# Changing a nanobody against alkaline-shock protein

The target is alkaline-shock protein from Bacillota, possibly a single domain of it.

Target sequence: MKKLLGNNTKGVTAYGDNVLFSIIQLATLEISGVDSLVGKGVKMNIAAGIVNVSVTIKVRADVSCADVAFRVQNNIKRTLETTTDFKAGTIDVNILGVEFKEYKDINTL

Starting nanobody, numbered sequentially along the chain: QVQLVESGGGLVQAGGSLRLSCAASGSISSIRLMGWYRQAPGKQRELVAAITSRGNALYADSVKGRFTLSRDNAKNTVYLQMNSLKPEDTAVYYCNVRGDDSYWGQGTQVTVSS

Backbone model:
Amino acid sequence: MKKLLGNNTKGVTAYGDNVLFSIIQLATLEISGVDSLVGKGVKMNIAAGIVNVSVTIKVRADVSCADVAFRVQNNIKRTLETTTDFKAGTIDVNILGVEFKEYKDINTL
Amino acid sequence: QVQLVESGGGLVQAGGSLRLSCAASGSISSIRLMGWYRQAPGKQRELVAAITSRGNALYADSVKGRFTLSRDNAKNTVYLQMNSLKPEDTAVYYCNVRGDDSYWGQGTQVTVSS
């Protein structure tokens, strides 16, 4: 049986938008290949129980941007729909940069 | 199902410290994230700090430099060390554990007097 984050259908959970933001932020940071969020990193729009999301990230240099974006999209959708009563609408992933671990030489493993 | 045991809350004077702990037990093999949220009277619940299974941590701006999250994977326990406490930190603090499902603790009161 799934735990409910809030049994609401009007775009405001019992816990509020701040929890929803953090769910999206952390679902993004879980993905291998994501280095960091840019700024707050998440914008969302909620209407009629549907959450539309835009995330902005930096990725590591040794990964496919398309693969990372796809996995981020899927994990945000899964996490939203399993932990809340919301449905995921559009999920845009914006990659603003590639993070080299500069002095560690990204090529060393 | 996952059981959470929270401890460490209480009353403390401004400038003081508290250490919260949250131990997870039960069906814990899928846990990907552990952390803390807080809710003050009349305000929305907000993230304080959380750490992923990869070791990435996210802190609220209001607590950076004062709060430190650590995780003991062997005990499935997360600790929140809260230093330099301010009256604005007064809230009920909730442990949150997430994997395929999400679980919340019952909350522990932290009160910081001026």

All structures and binding effects described here come from computation, not measurement.

## Trial 1: Ala50→Pro and Asp101→Asn

With Ala50→Pro and Asp101→Asn, the predicted association with the target deteriorates sharply. In the starting nanobody, Ala50 of CDR2 rests against the target's helical Leu26, while Asp101 of CDR3 only grazes target Lys3. The variant has no reliable modelled pose. Proline may distort the backbone beside Leu26, but the two changes cannot be separated.

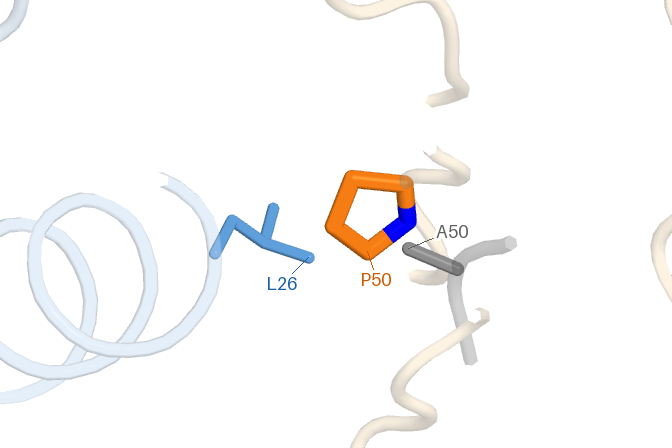
Ala50→Pro beside target Leu26, with the old side chain gray, the new one orange and target residues blue. In every panel, a dashed line is a polar contact in that particular model; some don't hold up in repeat predictions, and the text doesn't count them.

## Trial 2: Arg32→Lys and Leu58→Asn

The computed call for Arg32→Lys with Leu58→Asn is that binding is far down. Arg32 in CDR1 forms a salt bridge with target Glu30, and Leu58 in CDR2 lies against the target helix at Gln25, Leu26 and Leu29. No dependable pose emerges. Lysine keeps the charge but alters its geometry, and asparagine puts a polar group on a largely hydrophobic patch, so either could matter.

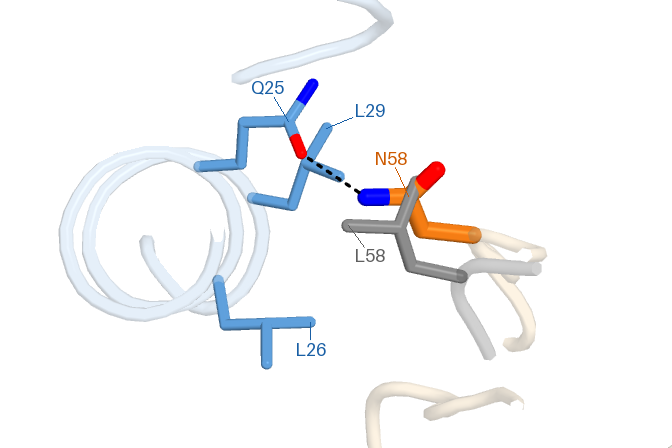
Leu58→Asn with target Gln25, Leu26 and Leu29.

## Trial 3: Arg32→Gly and Asp101→Tyr

For the variant with Arg32→Gly and Asp101→Tyr, predicted affinity falls steeply, and the binder cannot be placed with confidence. Glycine has no side chain to pair with target Glu30, while tyrosine adds bulk at a position that hardly meets the target. Losing the salt bridge is a plausible cause, though it is not tested alone here.

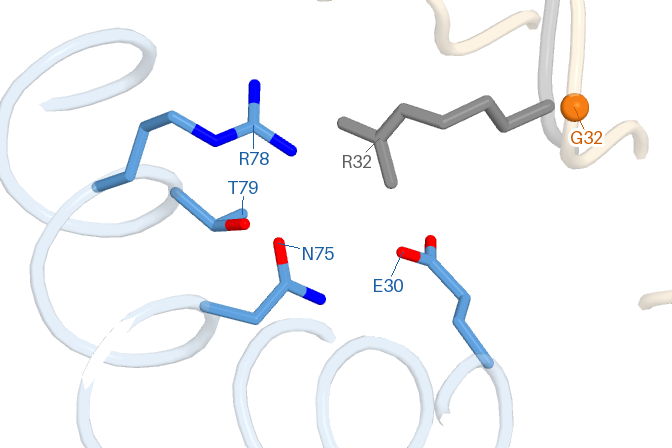
Arg32→Gly laid onto the earlier pose, with target Glu30, Asn75, Arg78 and Thr79.

## Trial 4: Ala57→Ile

Incorporating Ala57→Ile is expected to boost affinity. Neither side chain at this CDR2 position makes steady contact with the target, although the binder's framework Gln44 gains a hydrogen bond to target Asn18. Local contacts do not explain the gain; the β-branched isoleucine may act indirectly by steadying the backbone beside Leu58. This variant becomes the running best.

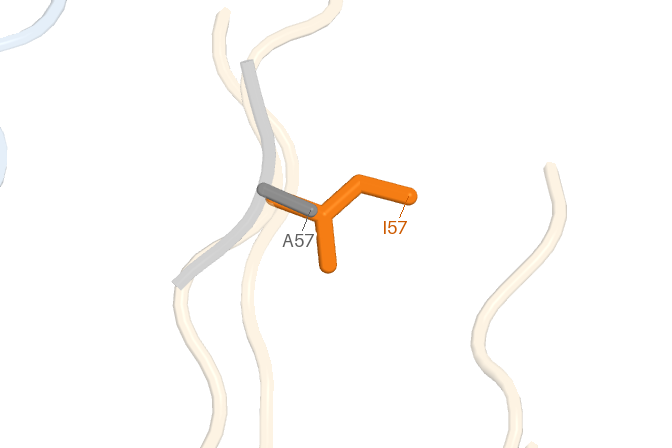
Ala57→Ile, with no target residue close enough to be drawn.

## Trial 5: Leu33→Ile and Thr52→Arg

Leu33→Ile and Thr52→Arg together give a much looser predicted hold than the running best. Leu33 of CDR1 sits against target Leu26, and Thr52 of CDR2 against Glu30. The variant finds no convincing pose. Arginine might seem a natural partner for glutamate, but it may be too long for this spot, and isoleucine's different branching could also spoil the fit.

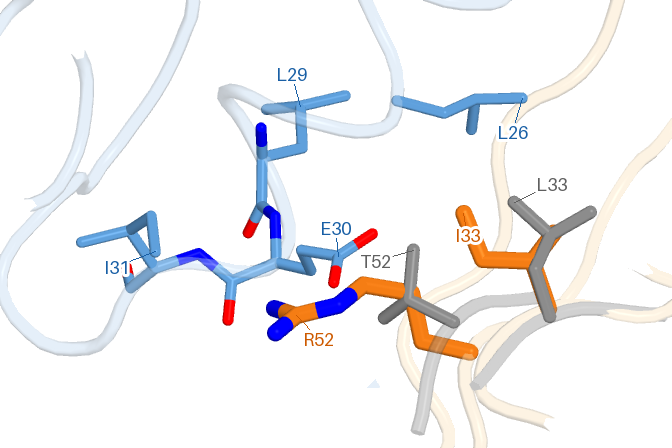
Thr52→Arg and Leu33→Ile laid onto the earlier pose, with target Leu26, Leu29, Glu30 and Ile31.

## Trial 6: Arg98→Leu and Asp100→Val

With Arg98→Leu and Asp100→Val, both in CDR3, the modelled hold tightens. Arg98 bridged to target Glu30 in the starting design, but in the running best it only leans on Ile23 and Thr83. Leucine keeps the Thr83 contact, and Val100, like the aspartate, just brushes target Thr82. Removing two unpaired charges may suit this mostly uncharged helical surface, though neither change can be credited alone. Both are carried forward.

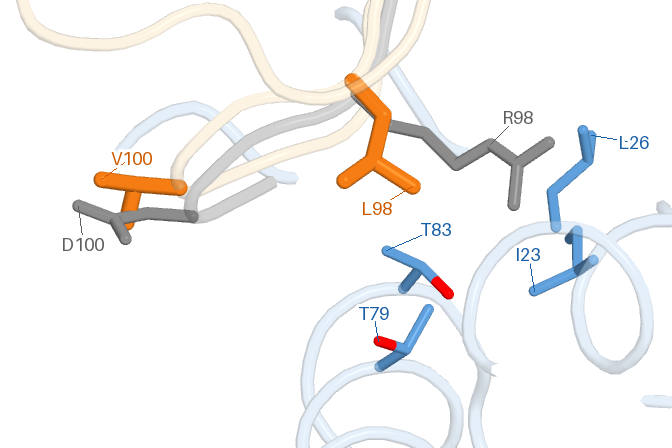
Arg98→Leu and Asp100→Val with target Ile23, Leu26, Thr79 and Thr83.

## Trial 7: Arg54→Gln and Asp101→Trp

With Arg54→Gln and Asp101→Trp, the computed association seems to deteriorate. Arg54 of CDR2 hydrogen-bonds to the backbone of target Leu29 and touches Glu30, Ile31 and Ser32, despite lying near the like-charged Arg60. Glutamine keeps only the Glu30 and Ser32 contacts. Binder position 101 trades target Lys2 for Ile23, so this new hydrophobic contact is not enough to make the pair favorable.

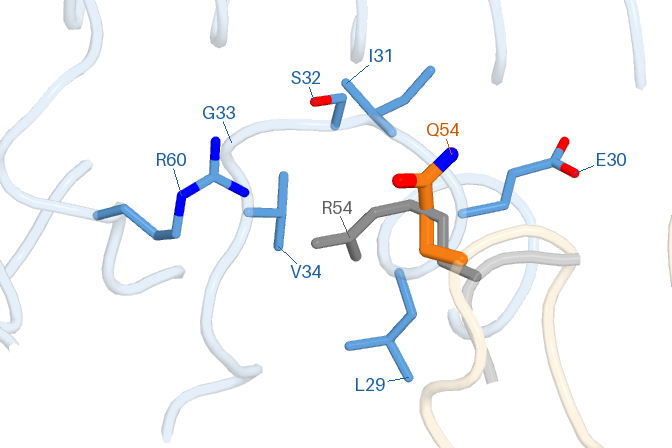
Arg54→Gln beside the target stretch from Leu29 to Val34 and Arg60.

## Trial 8: Arg32→Lys

For Arg32→Lys alone, the prediction is that binding is far down. In the running best, Arg32 pairs with target Glu30 and hydrogen-bonds to Asn75 and Thr79. Lysine still touches Glu30 but makes none of those bonds, and it remains near the positive target Arg78. The binder's Arg54 also loses contact with Glu30. Charge alone appears insufficient: arginine's broad guanidinium group can reach several partners at once.

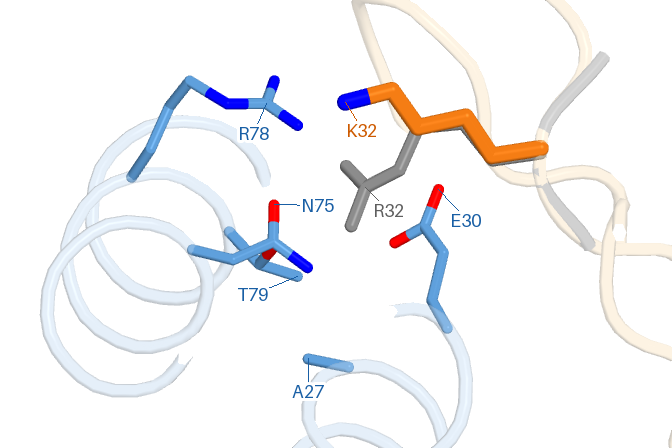
Arg32→Lys with target Glu30, Asn75, Arg78 and Thr79.

## Trial 9: Thr52→Arg and Tyr103→Met

For the Thr52→Arg and Tyr103→Met variant, modelled affinity falls far below the running best. Thr52 fits against target Leu29 and Glu30, whereas Tyr103 of CDR3 only skims Lys2 and Leu5. No trustworthy pose results. Both variants carrying Arg52 behave this way, which suggests crowding against the helix, although each includes a second change.

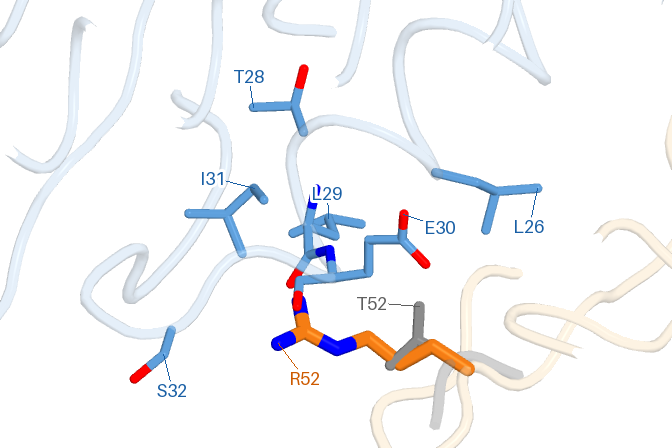
Thr52→Arg laid onto the earlier pose, with target Leu26 and Thr28 through Ser32.

## Trial 10: Thr52→Ala

Incorporating Thr52→Ala is predicted to reduce affinity greatly. Alanine still touches target Glu30 but no longer reaches Leu29. The penalty is large for one lost contact, so threonine may also help shape CDR2. Together with the arginine variants, this suggests a snug site that suits a side chain of about threonine's size.

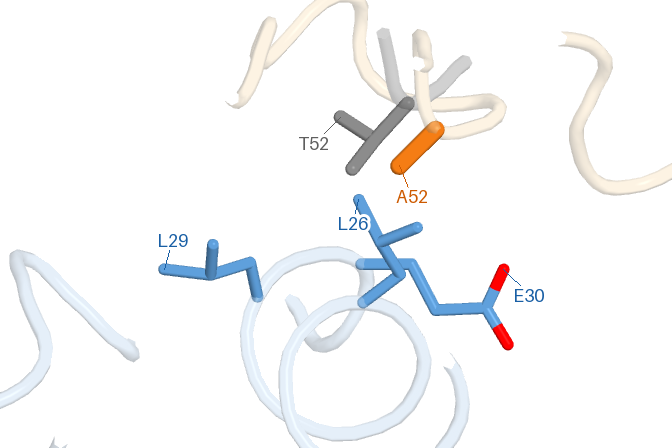
Thr52→Ala with target Leu26, Leu29 and Glu30.

## Trial 11: Arg54→Asp and Asp101→Ala

Arg54→Asp with Asp101→Ala leaves the predicted hold neither tighter nor looser. Asp54 gives up the hydrogen bond to target Leu29 and only grazes Glu30 and Ser32, while Ala101 leaves Lys2 and brushes Thr83. Arg54's contacts may be dispensable, or their loss may be offset by the alanine or by relief of repulsion from target Arg60. The running best stays as it is.

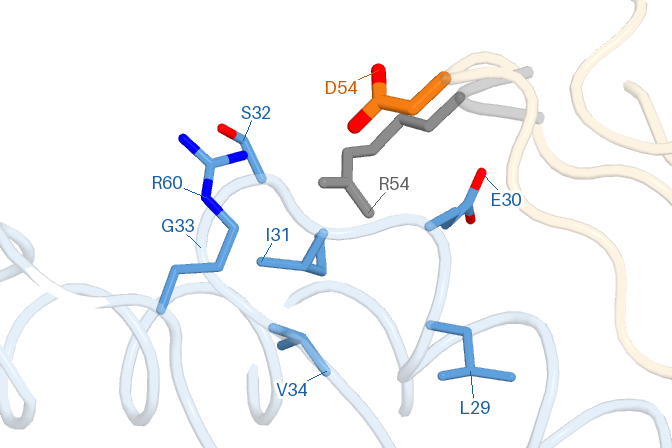
Arg54→Asp beside the target stretch from Leu29 to Val34 and Arg60.

## Trial 12: Leu33→Pro and Asn56→Ser

With Leu33→Pro and Asn56→Ser, the modelled hold loosens greatly. Proline still meets target Leu26, and serine, like the CDR2 asparagine it replaces, makes only glancing contact. The pose shifts, however, and Arg32 loses its bonds to target Glu30 and Thr79. New contacts from Arg45 to target Asn18 and from Thr52 to Leu26 do not compensate. Proline may bend CDR1 and misdirect the neighboring arginine.

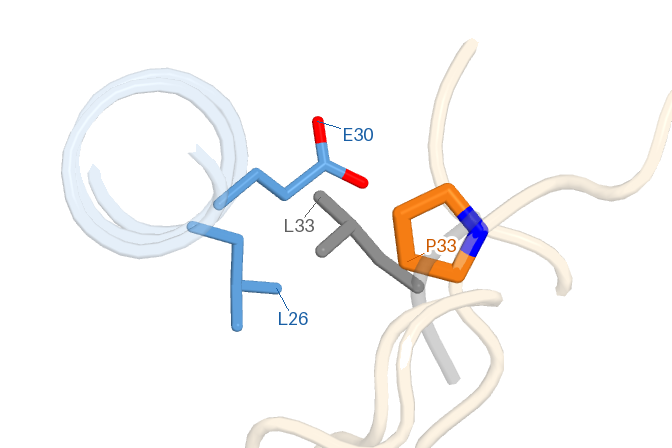
Leu33→Pro with target Leu26 and Glu30.

## Trial 13: Leu98→Asn and Tyr103→Ile

With Leu98→Asn and Tyr103→Ile, the predicted association weakens sharply. Asparagine only brushes target Thr83, where leucine was well seated, and Ile103 loses the tyrosine's faint contacts with Lys2 and Leu5. The binder shifts, and its Arg54 comes away from Glu30. The result fits a preference for a hydrophobic side chain at 98, though position 103 may contribute.

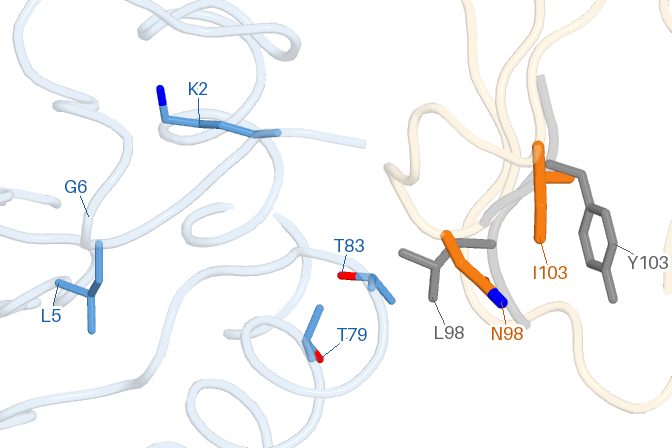
Leu98→Asn and Tyr103→Ile with target Lys2, Leu5, Thr79 and Thr83.

## Trial 14: Leu58→Tyr and Leu98→Ile

The computed call for Leu58→Tyr with Leu98→Ile is a large drop in binding. Leu58 lies against target Gln25 and Leu26, and Leu98 against Thr83; the variant has no reliable pose. Both replacements remain largely hydrophobic, so shape is the likelier issue, whether the bulk of tyrosine or the branching of isoleucine.

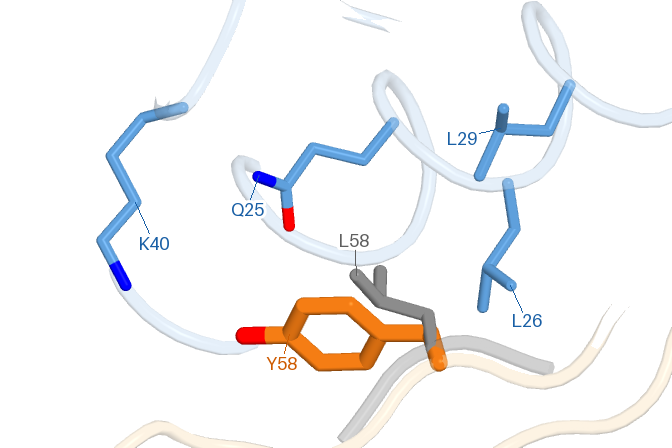
Leu58→Tyr laid onto the earlier pose, with target Gln25, Leu26, Leu29 and Lys40.

## Trial 15: Arg32→Thr and Tyr103→Leu

For the Arg32→Thr and Tyr103→Leu variant, predicted affinity falls steeply. Short, neutral threonine hardly reaches target Glu30 and loses the salt bridge and the hydrogen bonds to Asn75 and Thr79. Leu103 makes no steady contact, but the tyrosine made little. Given the result for Lys32, losing arginine is the more likely cause.

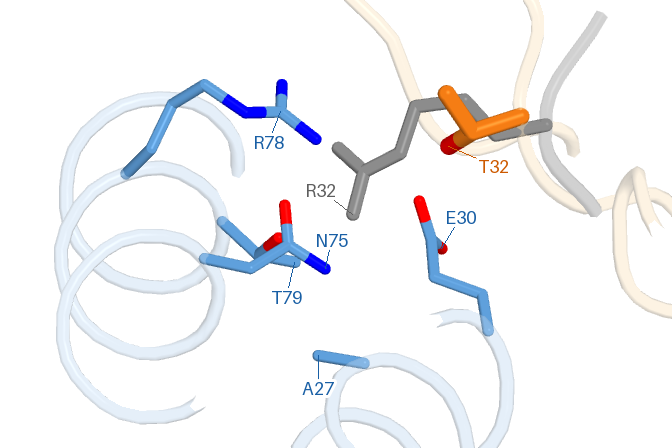
Arg32→Thr with target Glu30, Asn75, Arg78 and Thr79.

## Trial 16: Arg32→Thr and Val100→Thr

Incorporating Arg32→Thr with Val100→Thr is expected to reduce affinity greatly. Thr32 again gives up the bonds to target Glu30, Asn75 and Thr79, and this time the pose shifts. Thr100 skims target Thr82 just as valine does. Two different partner changes give a similar outcome, strengthening the case that Arg32 anchors the binder.

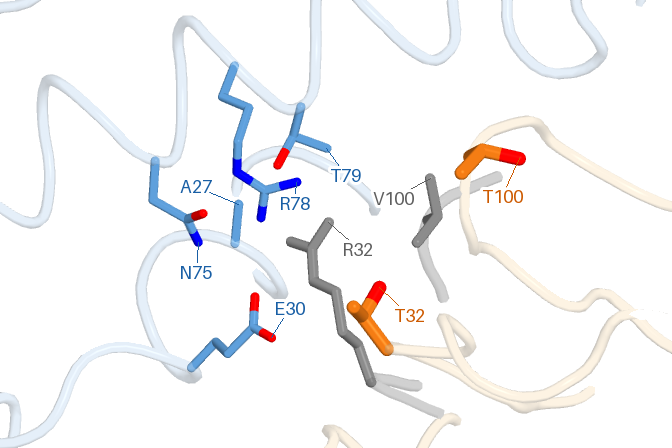
Arg32→Thr and Val100→Thr with target Glu30, Asn75, Arg78 and Thr79.

## Trial 17: Asp101→Trp and Tyr103→Gln

Asp101→Trp with Tyr103→Gln gives a looser predicted hold. Tryptophan exchanges the aspartate's contact with target Lys2 for Val19, Ile23 and Thr83, and Gln103 grazes Lys10. The pose shifts, and Arg32 settles against target Thr79. These added contacts do not explain the decline. Both Trp101 variants fall behind, so accommodating the large ring may carry a cost, though it is never tested alone.

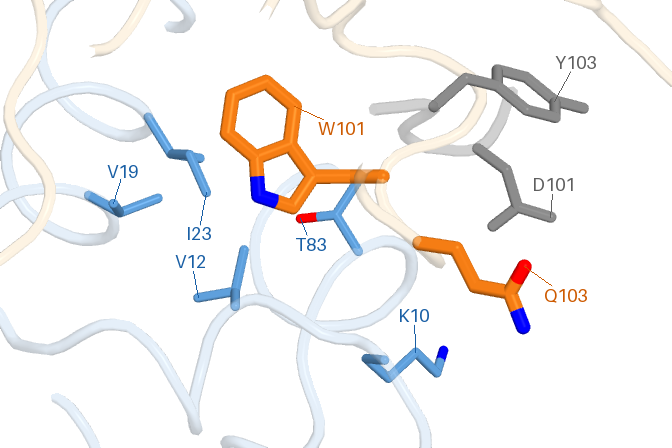
Asp101→Trp and Tyr103→Gln, the old binder laid onto the new pose, with target Lys10, Val19, Ile23 and Thr83.

## Trial 18: Leu33→Tyr and Asn56→Arg

With Leu33→Tyr and Asn56→Arg, the modelled hold tightens. Tyrosine keeps the contact with target Leu26, lies against Glu30, and hydrogen-bonds to Glu30 and the Ala27 backbone. Where Asn56 only grazed Leu29, the longer arginine donates hydrogen bonds to the backbone of target Val34 and Asp35, beyond the helix.

The pose shifts: Arg32 gains packing against target Thr79, Thr52 and Arg54 leave Glu30, and Arg54 loses its bond to Leu29. Both changes enter the running best.

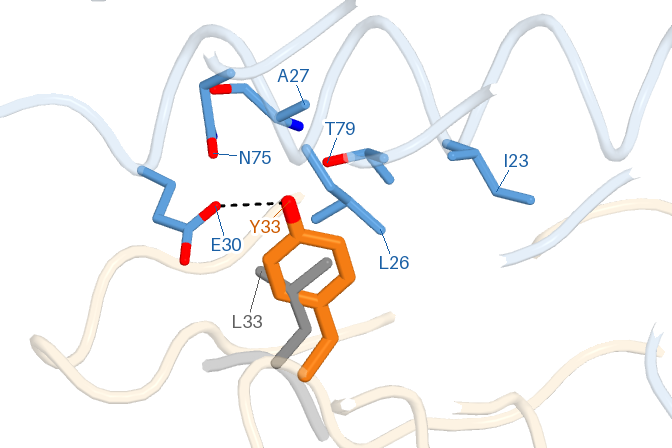
Leu33→Tyr with target Leu26, Ala27, Glu30 and Thr79.

## Trial 19: Tyr33→Leu

With Tyr33→Leu, the predicted association seems to hold. Leucine keeps only the contact with target Leu26, and Arg32 loses its packing against Thr79, but Thr52 returns to Glu30. Since this reversal retains Arg56 and fares about the same, the previous gain probably comes mainly from that arginine, with tyrosine's hydrogen bonds adding little overall. The running best keeps Tyr33.

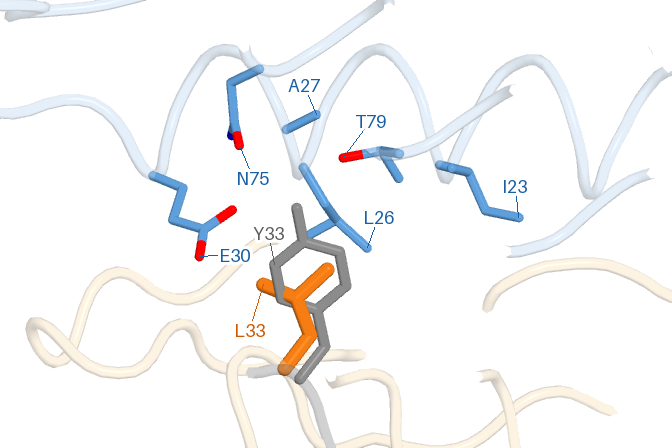
Tyr33→Leu with target Leu26, Ala27, Glu30 and Thr79.

## The final design

The overall best is the design from trial 18, carrying Leu33→Tyr, Asn56→Arg, Ala57→Ile, Arg98→Leu and Asp100→Val. It is predicted to bind far better than the starting nanobody, and its interface is modelled with confidence.

Final sequence: QVQLVESGGGLVQAGGSLRLSCAASGSISSIRYMGWYRQAPGKQRELVAAITSRGRILYADSVKGRFTLSRDNAKNTVYLQMNSLKPEDTAVYYCNVLGVDSYWGQGTQVTVSS

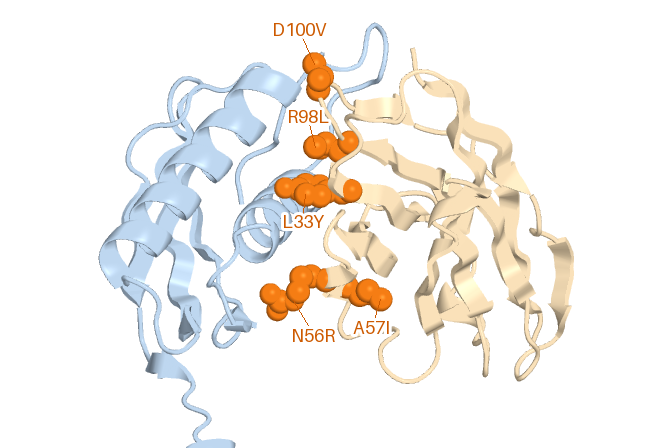
The final complex, target pale blue and binder pale orange, with side chains that differ from the start as orange spheres.

## What this target wants from a binder

The predictions favor arginine at binder position 32, pairing with target Glu30 and hydrogen-bonding to Asn75 and Thr79; even lysine is a poor substitute. They also favor arginine at 56, long enough to reach the backbone of target Val34 and Asp35.

Around target Leu26, they favor a close, mostly hydrophobic fit: leucine or tyrosine at binder position 33, alanine at 50, threonine at 52 and leucine at 58. Leu98 covers target Ile23 and Thr83 in the final model, and was favored together with Val100. Ile57 appears to help indirectly. The framework's Tyr37, Gln44, Arg45, Leu47 and Trp104 complete the interface along the target from Tyr15 to Ser22, though none was varied.

The predictions most clearly disfavor replacing Arg32 or shrinking Thr52. Evidence from paired changes also argues against proline at 33 or 50, arginine at 52, asparagine at 58 or 98, tyrosine at 58 and tryptophan at 101. Here, extra contacts alone are no guarantee of stronger predicted binding.